# Shaping a nanobody against an arabinofuranosidase B-like protein

The target, an alpha-L-arabinofuranosidase B-like protein from Actinomycetes: MAGLAGSGTVSLESANYPGYYLRHKNFEVWLEKNDGTTAFASDATFHQRAGLADSAGISYESYNYAGRYIRHYNYLLYVRTPSTATDTGDATFYGQ

The starting nanobody: EVQLLESGGGLVQPGGSLRLSCAASGRTSDIFSVGWFRQAPGKGREFVATIWSVADMTYYGDSVKGRFTISRDNSKNTAYLQMNSLRAEDTAVYYCAAVTPPRRVSIGPEAYNYWGQGTQVTVSS

Predicted complex (target, then binder):
Amino acid sequence: MAGLAGSGTVSLESANYPGYYLRHKNFEVWLEKNDGTTAFASDATFHQRAGLADSAGISYESYNYAGRYIRHYNYLLYVRTPSTATDTGDATFYGQ
Amino acid sequence: EVQLLESGGGLVQPGGSLRLSCAASGRTSDIFSVGWFRQAPGKGREFVATIWSVADMTYYGDSVKGRFTISRDNSKNTAYLQMNSLRAEDTAVYYCAAVTPPRRVSIGPEAYNYWGQGTQVTVSS
Repeated sequence: MAGLAGSGTVSLESANYPGYYLRHKNFEVWLEKNDGTTAFASDATFHQRAGLADSAGISYESYNYAGRYIRHYNYLLYVRTPSTATDTGDATFYGQ
Repeated sequence: EVQLLESGGGLVQPGGSLRLSCAASGRTSDIFSVGWFRQAPGKGREFVATIWSVADMTYYGDSVKGRFTISRDNSKNTAYLQMNSLRAEDTAVYYCAAVTPPRRVSIGPEAYNYWGQGTQVTVSS
């Protein structure tokens, strides 16, 4: 889905909860309703990149915190700067 | 109020393939994500794969990455787990599970509100 904050970016809207997006908040990933603010739009906007550990996958870089990617850690999703091979694997997702 | 029913388990030789189905009924429009877990005898539940209702984003456990593919067909309210290159260590009861509206995004088993009854997969020569 086209990004809320800028062209050439994406926002991750829930198909089952229209108006709800993945957004970072205190560097955690939450599913929350768009409140129409520019702050929300920036927090919910990502650059879709080739997967950091596998170019066939997808990684999502934060629009407003460059270098931080959506990643799994300890069962939760966060936005963080990857520093190890484990970090790049945890930040690599796949589309259906 | 969501019911999940797994199917497609069975006996298969090493290197073989199997496709599991997870049919959802009830308030299926509330589902945020569907995941698969597995439990071998004497072990805890292991995360296998998940698919979110956001961009159909998927994530895989390290032990199955590259061999298993999760997908869904919204017209049938069904998620699938295509299991290729099966190994003896994949032998387990496979459970599908669903999360309805979370606040934080999680793949931990405690985050899943609904669970199926499980389907047995046995990989043996």

Numbering runs sequentially along each chain, without an antibody scheme. Swaps are always in the binder, and the parent is the best design so far. All structures and outcomes here come from computation, and none has been measured.

The site combines strands and loops. Binder CDR1 meets target N16 and Y17. CDR2 reaches from target L12 and L22 to H72 and F93–Q96, while CDR3 runs along target E28–L31 and Y75–Y78, pairing backbone to backbone.

## The loops facing target Y17, W30 and Q96

Problem: What do D30F in CDR1 and R104I in CDR3 do together?

Solution: The modelled interface deteriorates, and the variant has no reliable pose. Binder R104 packs against target E28, W30 and L76, with a salt bridge to E28 and a hydrogen bond to Y78. Isoleucine can make neither bond, a plausible cost, though D30F may contribute.

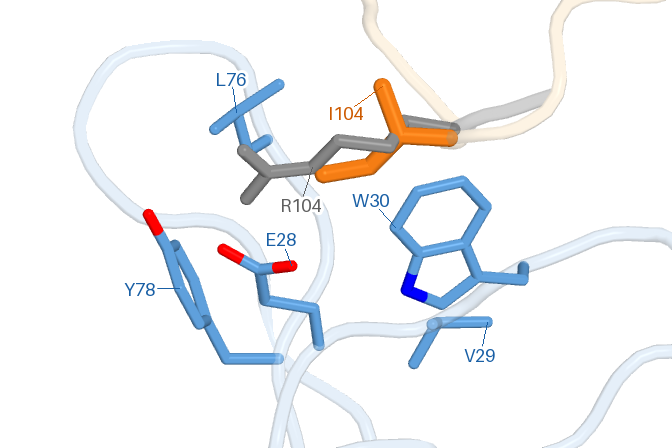
R104I beside target E28, W30 and Y78, with old side chains gray, new ones orange and target residues blue. The close-ups each come from a single predicted structure, whose polar contacts are dashed; some don't hold up in repeat predictions, and the text doesn't count them.

Problem: How does D30S fare alone?

Solution: The modelled interface is essentially unchanged, and the parent stays. Both residues bond to target Y17 through their backbone, so the acidic side chain appears dispensable.

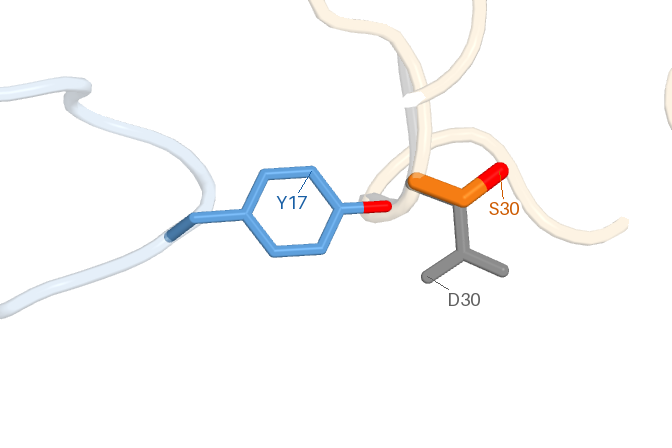
D30S beside target Y17.

Problem: What follows from D56G in CDR2 with V105I in CDR3?

Solution: The pair is predicted to weaken binding. Glycine keeps the backbone bond to target Q96 but loses the packing there, as does binder S71. I105 retains valine's contacts with target V29, W30 and L77 and adds L22. Lost packing may outweigh that gain, but the effects cannot be separated.

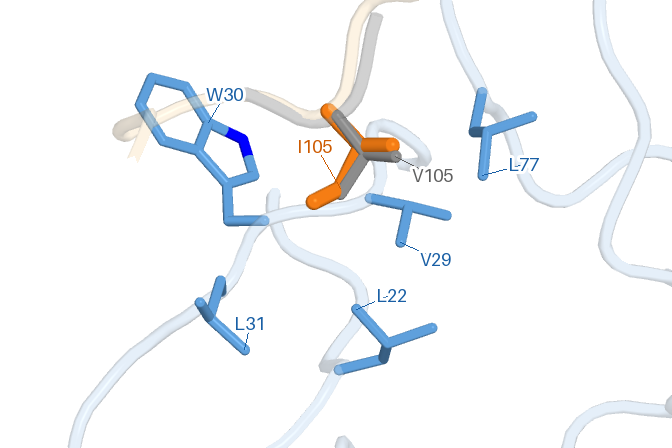
V105I among target L22, V29, W30 and L77.

Problem: What about the CDR3 neighbors V105L and S106F?

Solution: They are computed to be strongly unfavorable, leaving the placement uncertain. In the parent, V105 pairs with the backbone of target V29 and L77, and S106 bonds to that of Y75. Larger side chains may crowd this stretch, and phenylalanine lacks serine's hydroxyl.

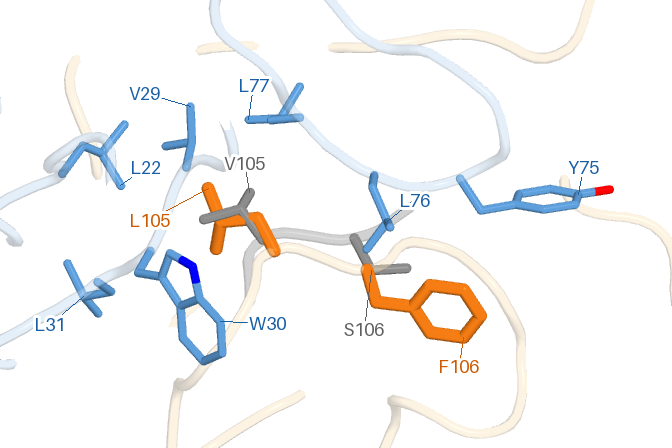
V105L and S106F near target V29, Y75 and L77.

Problem: How does D56F behave on its own?

Solution: Predicted binding weakens, and no dependable pose emerges. Aspartate packs against target Q96 and shares a backbone bond with it. A large nonpolar ring may suit this polar chain end poorly.

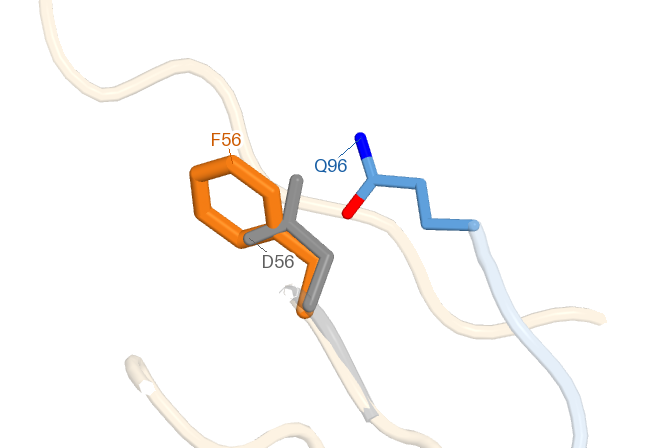
D56F beside target Q96.

Problem: What happens with S29T in CDR1 and P102K in CDR3?

Solution: The modelled interface deteriorates, with no clear docking arrangement. Binder S29 bonds to target N16 through its backbone, which threonine could also do. P102 rests on target L31, so replacing its rigid ring with a flexible, charged chain is the likelier cause, though untested alone.

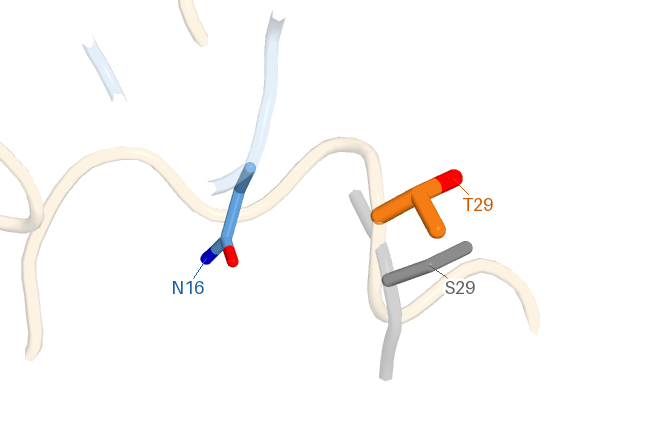
S29T beside target N16.

## The flanks of CDR2 and CDR3

Problem: What is the effect of V54T with A55S in CDR2?

Solution: Binding is predicted to weaken sharply, and the pose is unresolved. Binder V54 nestles among target L12, E13, S14 and L22, while A55 only grazes L12. Both swaps add hydroxyls near leucines, which probably prefer nonpolar company.

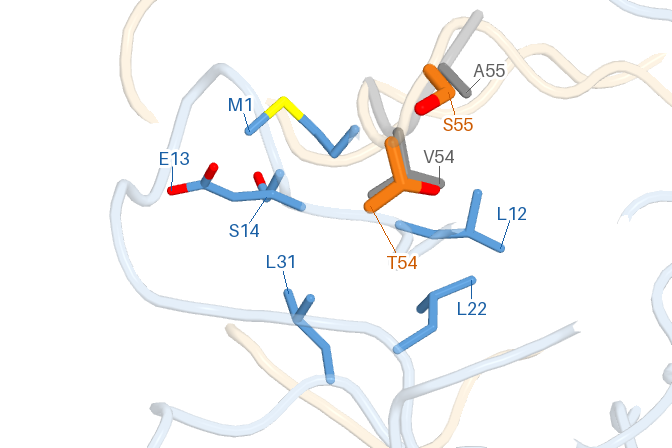
V54T and A55S near target L12, S14 and L22.

Problem: How do I107V and G108T in CDR3 compare with the parent?

Solution: They are computed to be highly unfavorable and yield no trustworthy pose. Binder I107 packs against target Y75 and pairs with its backbone, while G108 just brushes it. Valine offers less surface, and threonine may forbid a bend that glycine allows.

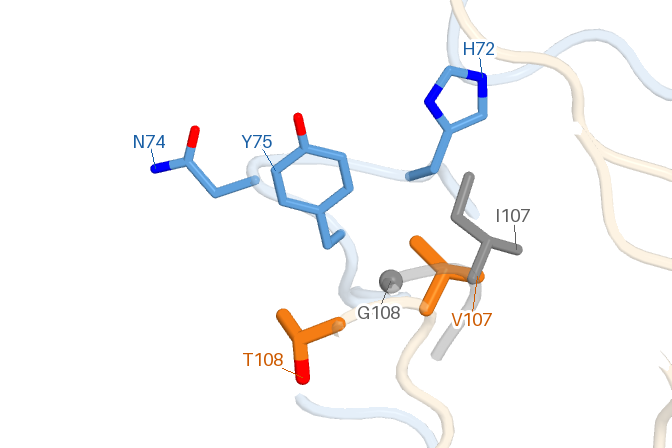
I107V and G108T near target H72 and Y75.

Problem: What comes of T58V in CDR2 with R104T in CDR3?

Solution: The modelled interface deteriorates, and the binder's position is in doubt. T58 holds the backbone of target Y94 through both its own backbone and its hydroxyl, which valine lacks. R104T gives up the charge that pairs with target E28. Either loss could matter.

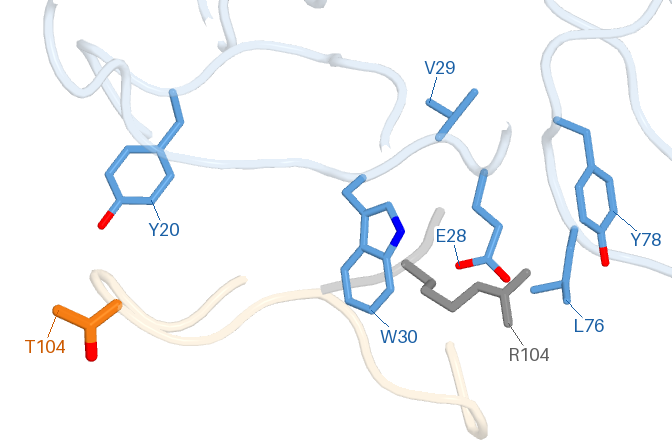
R104T near target E28, W30 and Y78, with the variant laid onto the parent's pose.

Problem: And Y59L in CDR2 with I107V?

Solution: This variant is predicted to weaken binding and lacks a credible pose. Binder Y59 lies against target H72, D90 and F93, and I107 against Y75. Shortening both may leave this side underfilled.

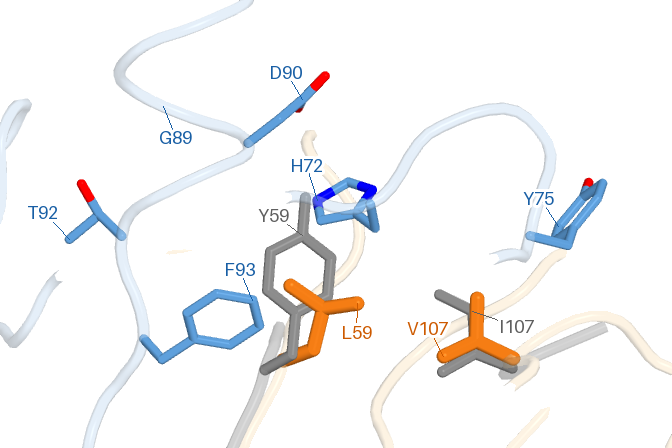
Y59L and I107V near target H72, Y75 and F93.

## Around target W30 and F93

Problem: What do V99D and R103D in CDR3 bring?

Solution: The modelled interface improves, and this variant becomes the parent. Like arginine, D103 packs on target W30 and pairs with the backbone of L31. Position 99 makes no lasting target contact before or after. These contacts do not explain the gain; altered loop charge or shape might.

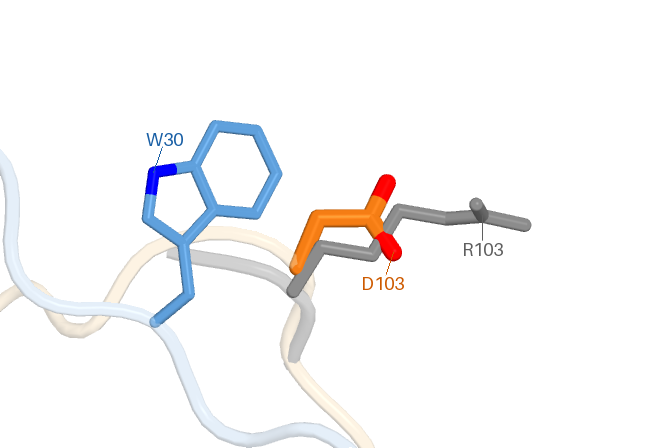
R103D beside target W30.

Problem: What happens on adding T58D and R104Y?

Solution: Predicted binding weakens greatly, with no convincing pose. Aspartate cannot donate threonine's side-chain hydrogen bond to the backbone of target Y94, and tyrosine cannot replace arginine's salt bridge to target E28. The share of each is unknown.

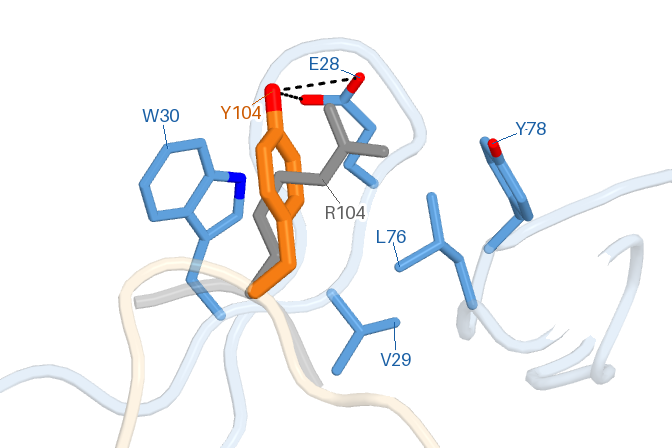
R104Y near target E28, W30 and Y78.

Problem: How do V34I in CDR1 and W52Y in CDR2 fare?

Solution: The combination is computed to be unfavorable. Position 34 has no steady target contact either way. W52 packs on target F93, whereas Y52 instead touches and hydrogen-bonds to H72. Binder Y59 loses the bond to H72 that it has in this parent, so the tyrosines may compete.

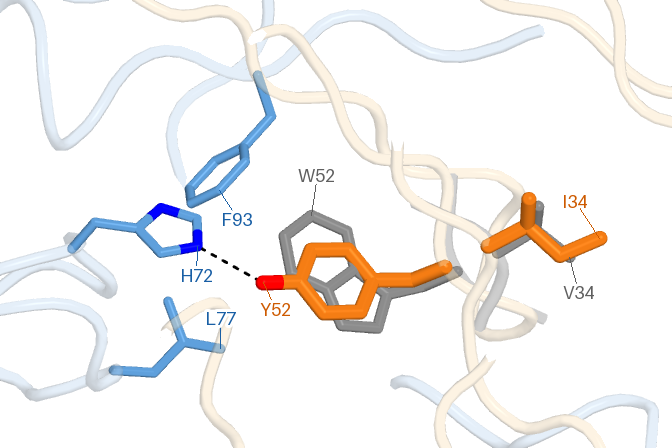
W52Y and V34I, with target H72, L77 and F93.

Problem: What results from I31T in CDR1 with V105N?

Solution: The modelled interface deteriorates markedly. N105 gains a hydrogen bond to target E28 but loses packing on V29 and L77 and backbone pairing with V29. T31 trades a backbone bond to target N16 for packing on A15 and N16, and binder D30 releases Y17 as nearby contacts shift. A polar side chain at 105 probably suits its greasy surroundings badly, though CDR1 is disturbed too.

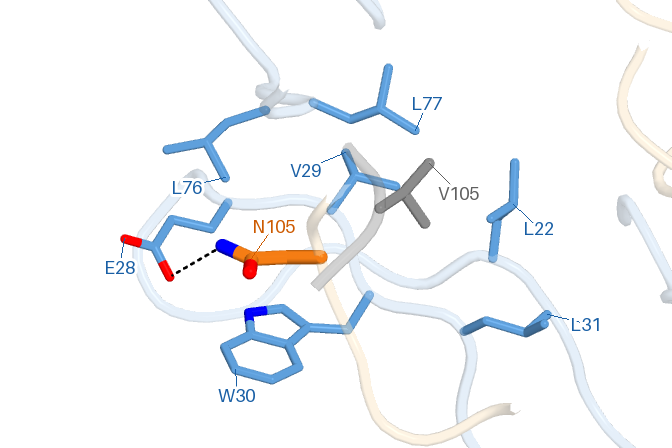
V105N among target E28, V29, W30 and L77.

## Around target Y17 and H72

Problem: What does P101Q in CDR3 do alone?

Solution: It is predicted to strengthen binding greatly and is carried forward. Proline packs on target Y17, which glutamine hardly reaches, but its neighbors step in. Binder T100 gains a backbone bond to Y17, P102 packs against that residue, and R104 bonds to the backbone of target V29. Removing proline's constraint seems to let the loop settle better.

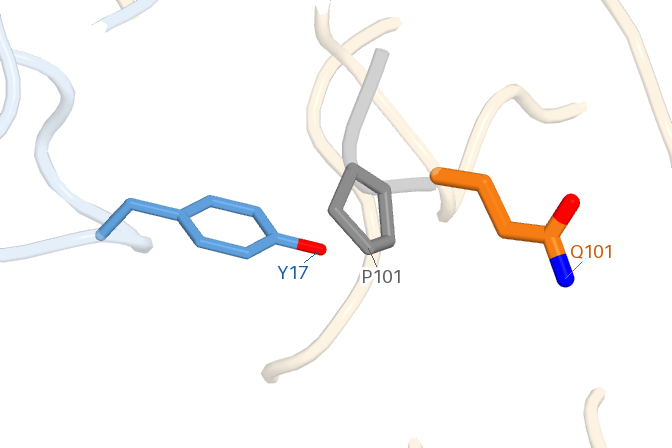
P101Q beside target Y17.

Problem: What is the outcome of Y59V with V105I?

Solution: The pair is computed to be very unfavorable. V59 still touches target H72 and F93 but loses the H72 hydrogen bond and the D90 contact. I105 adds packing on target L22 and L31, while binder I51 loses its contact with Q96, and D56 its hydrogen bonds there. Extra bulk at 105 may displace CDR2, but the missing hydroxyl at 59 could also be responsible.

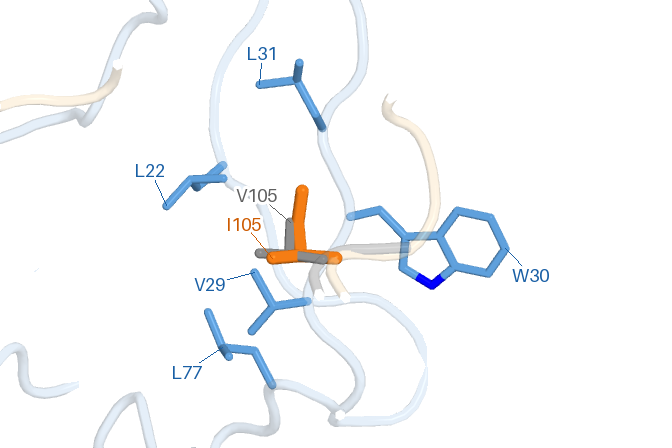
V105I among target L22, V29, L31 and L77.

Problem: What about Y59S with I107M?

Solution: The modelled interface improves, and both swaps are kept. Serine preserves the hydrogen bond to target H72 and packing on F93, giving up packing on H72 and D90. Methionine keeps the Y75 contacts and also reaches H72, perhaps using space the ring vacates. Binder F47 gains target Y75 and W52 gains L77, although D56 loses a hydrogen bond to Q96. Neither swap can be credited alone.

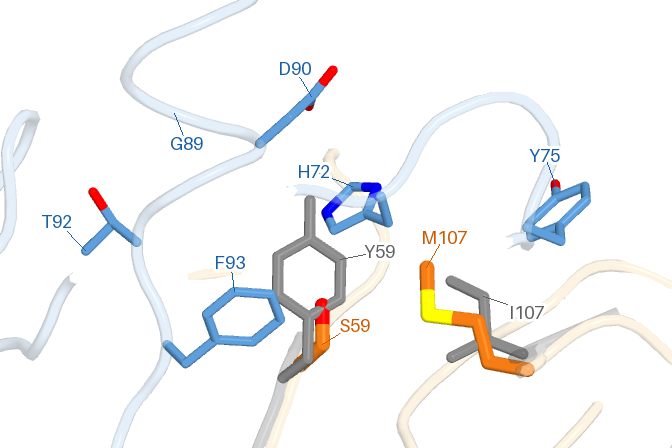
Y59S and M107, replacing I107, near target H72, Y75 and F93.

## The whole interface

The best design carries Y59S, V99D, P101Q, R103D and I107M. Its pose is confidently modelled, and it is predicted to bind far more strongly than the start.

Its sequence: EVQLLESGGGLVQPGGSLRLSCAASGRTSDIFSVGWFRQAPGKGREFVATIWSVADMTSYGDSVKGRFTISRDNSKNTAYLQMNSLRAEDTAVYYCAADTQPDRVSMGPEAYNYWGQGTQVTVSS

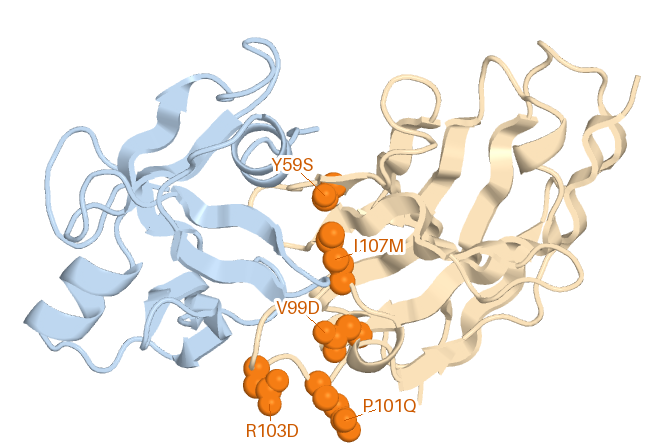
The final complex, with the target pale blue, the binder pale orange and changed side chains as orange spheres.

The predictions favor a CDR3 whose backbone pairs with target V29, L31, Y75 and L77. Along it, they prefer arginine at 104 for target E28, compact valine at 105, serine at 106 and a long nonpolar side chain at 107 against target H72 and Y75. Glutamine beats proline at 101, the only gain traced to a single swap, and aspartates at 99 and 103 help as a pair.

In CDR2, the models favor W52 on target F93 and L77, nonpolar V54 by L12 and L22, D56 beside Q96, threonine at 58 for Y94, and a hydroxyl at 59 for H72. CDR1 bonds to target N16 and Y17 through its backbone, and position 30 tolerates serine.

The predictions discourage a bulky ring at 56. On the less certain evidence of paired swaps, they also argue against replacing R104, enlarging 105, putting polar groups at 54 or 105, shortening 107, or removing the hydroxyls at 58, 59 and 106.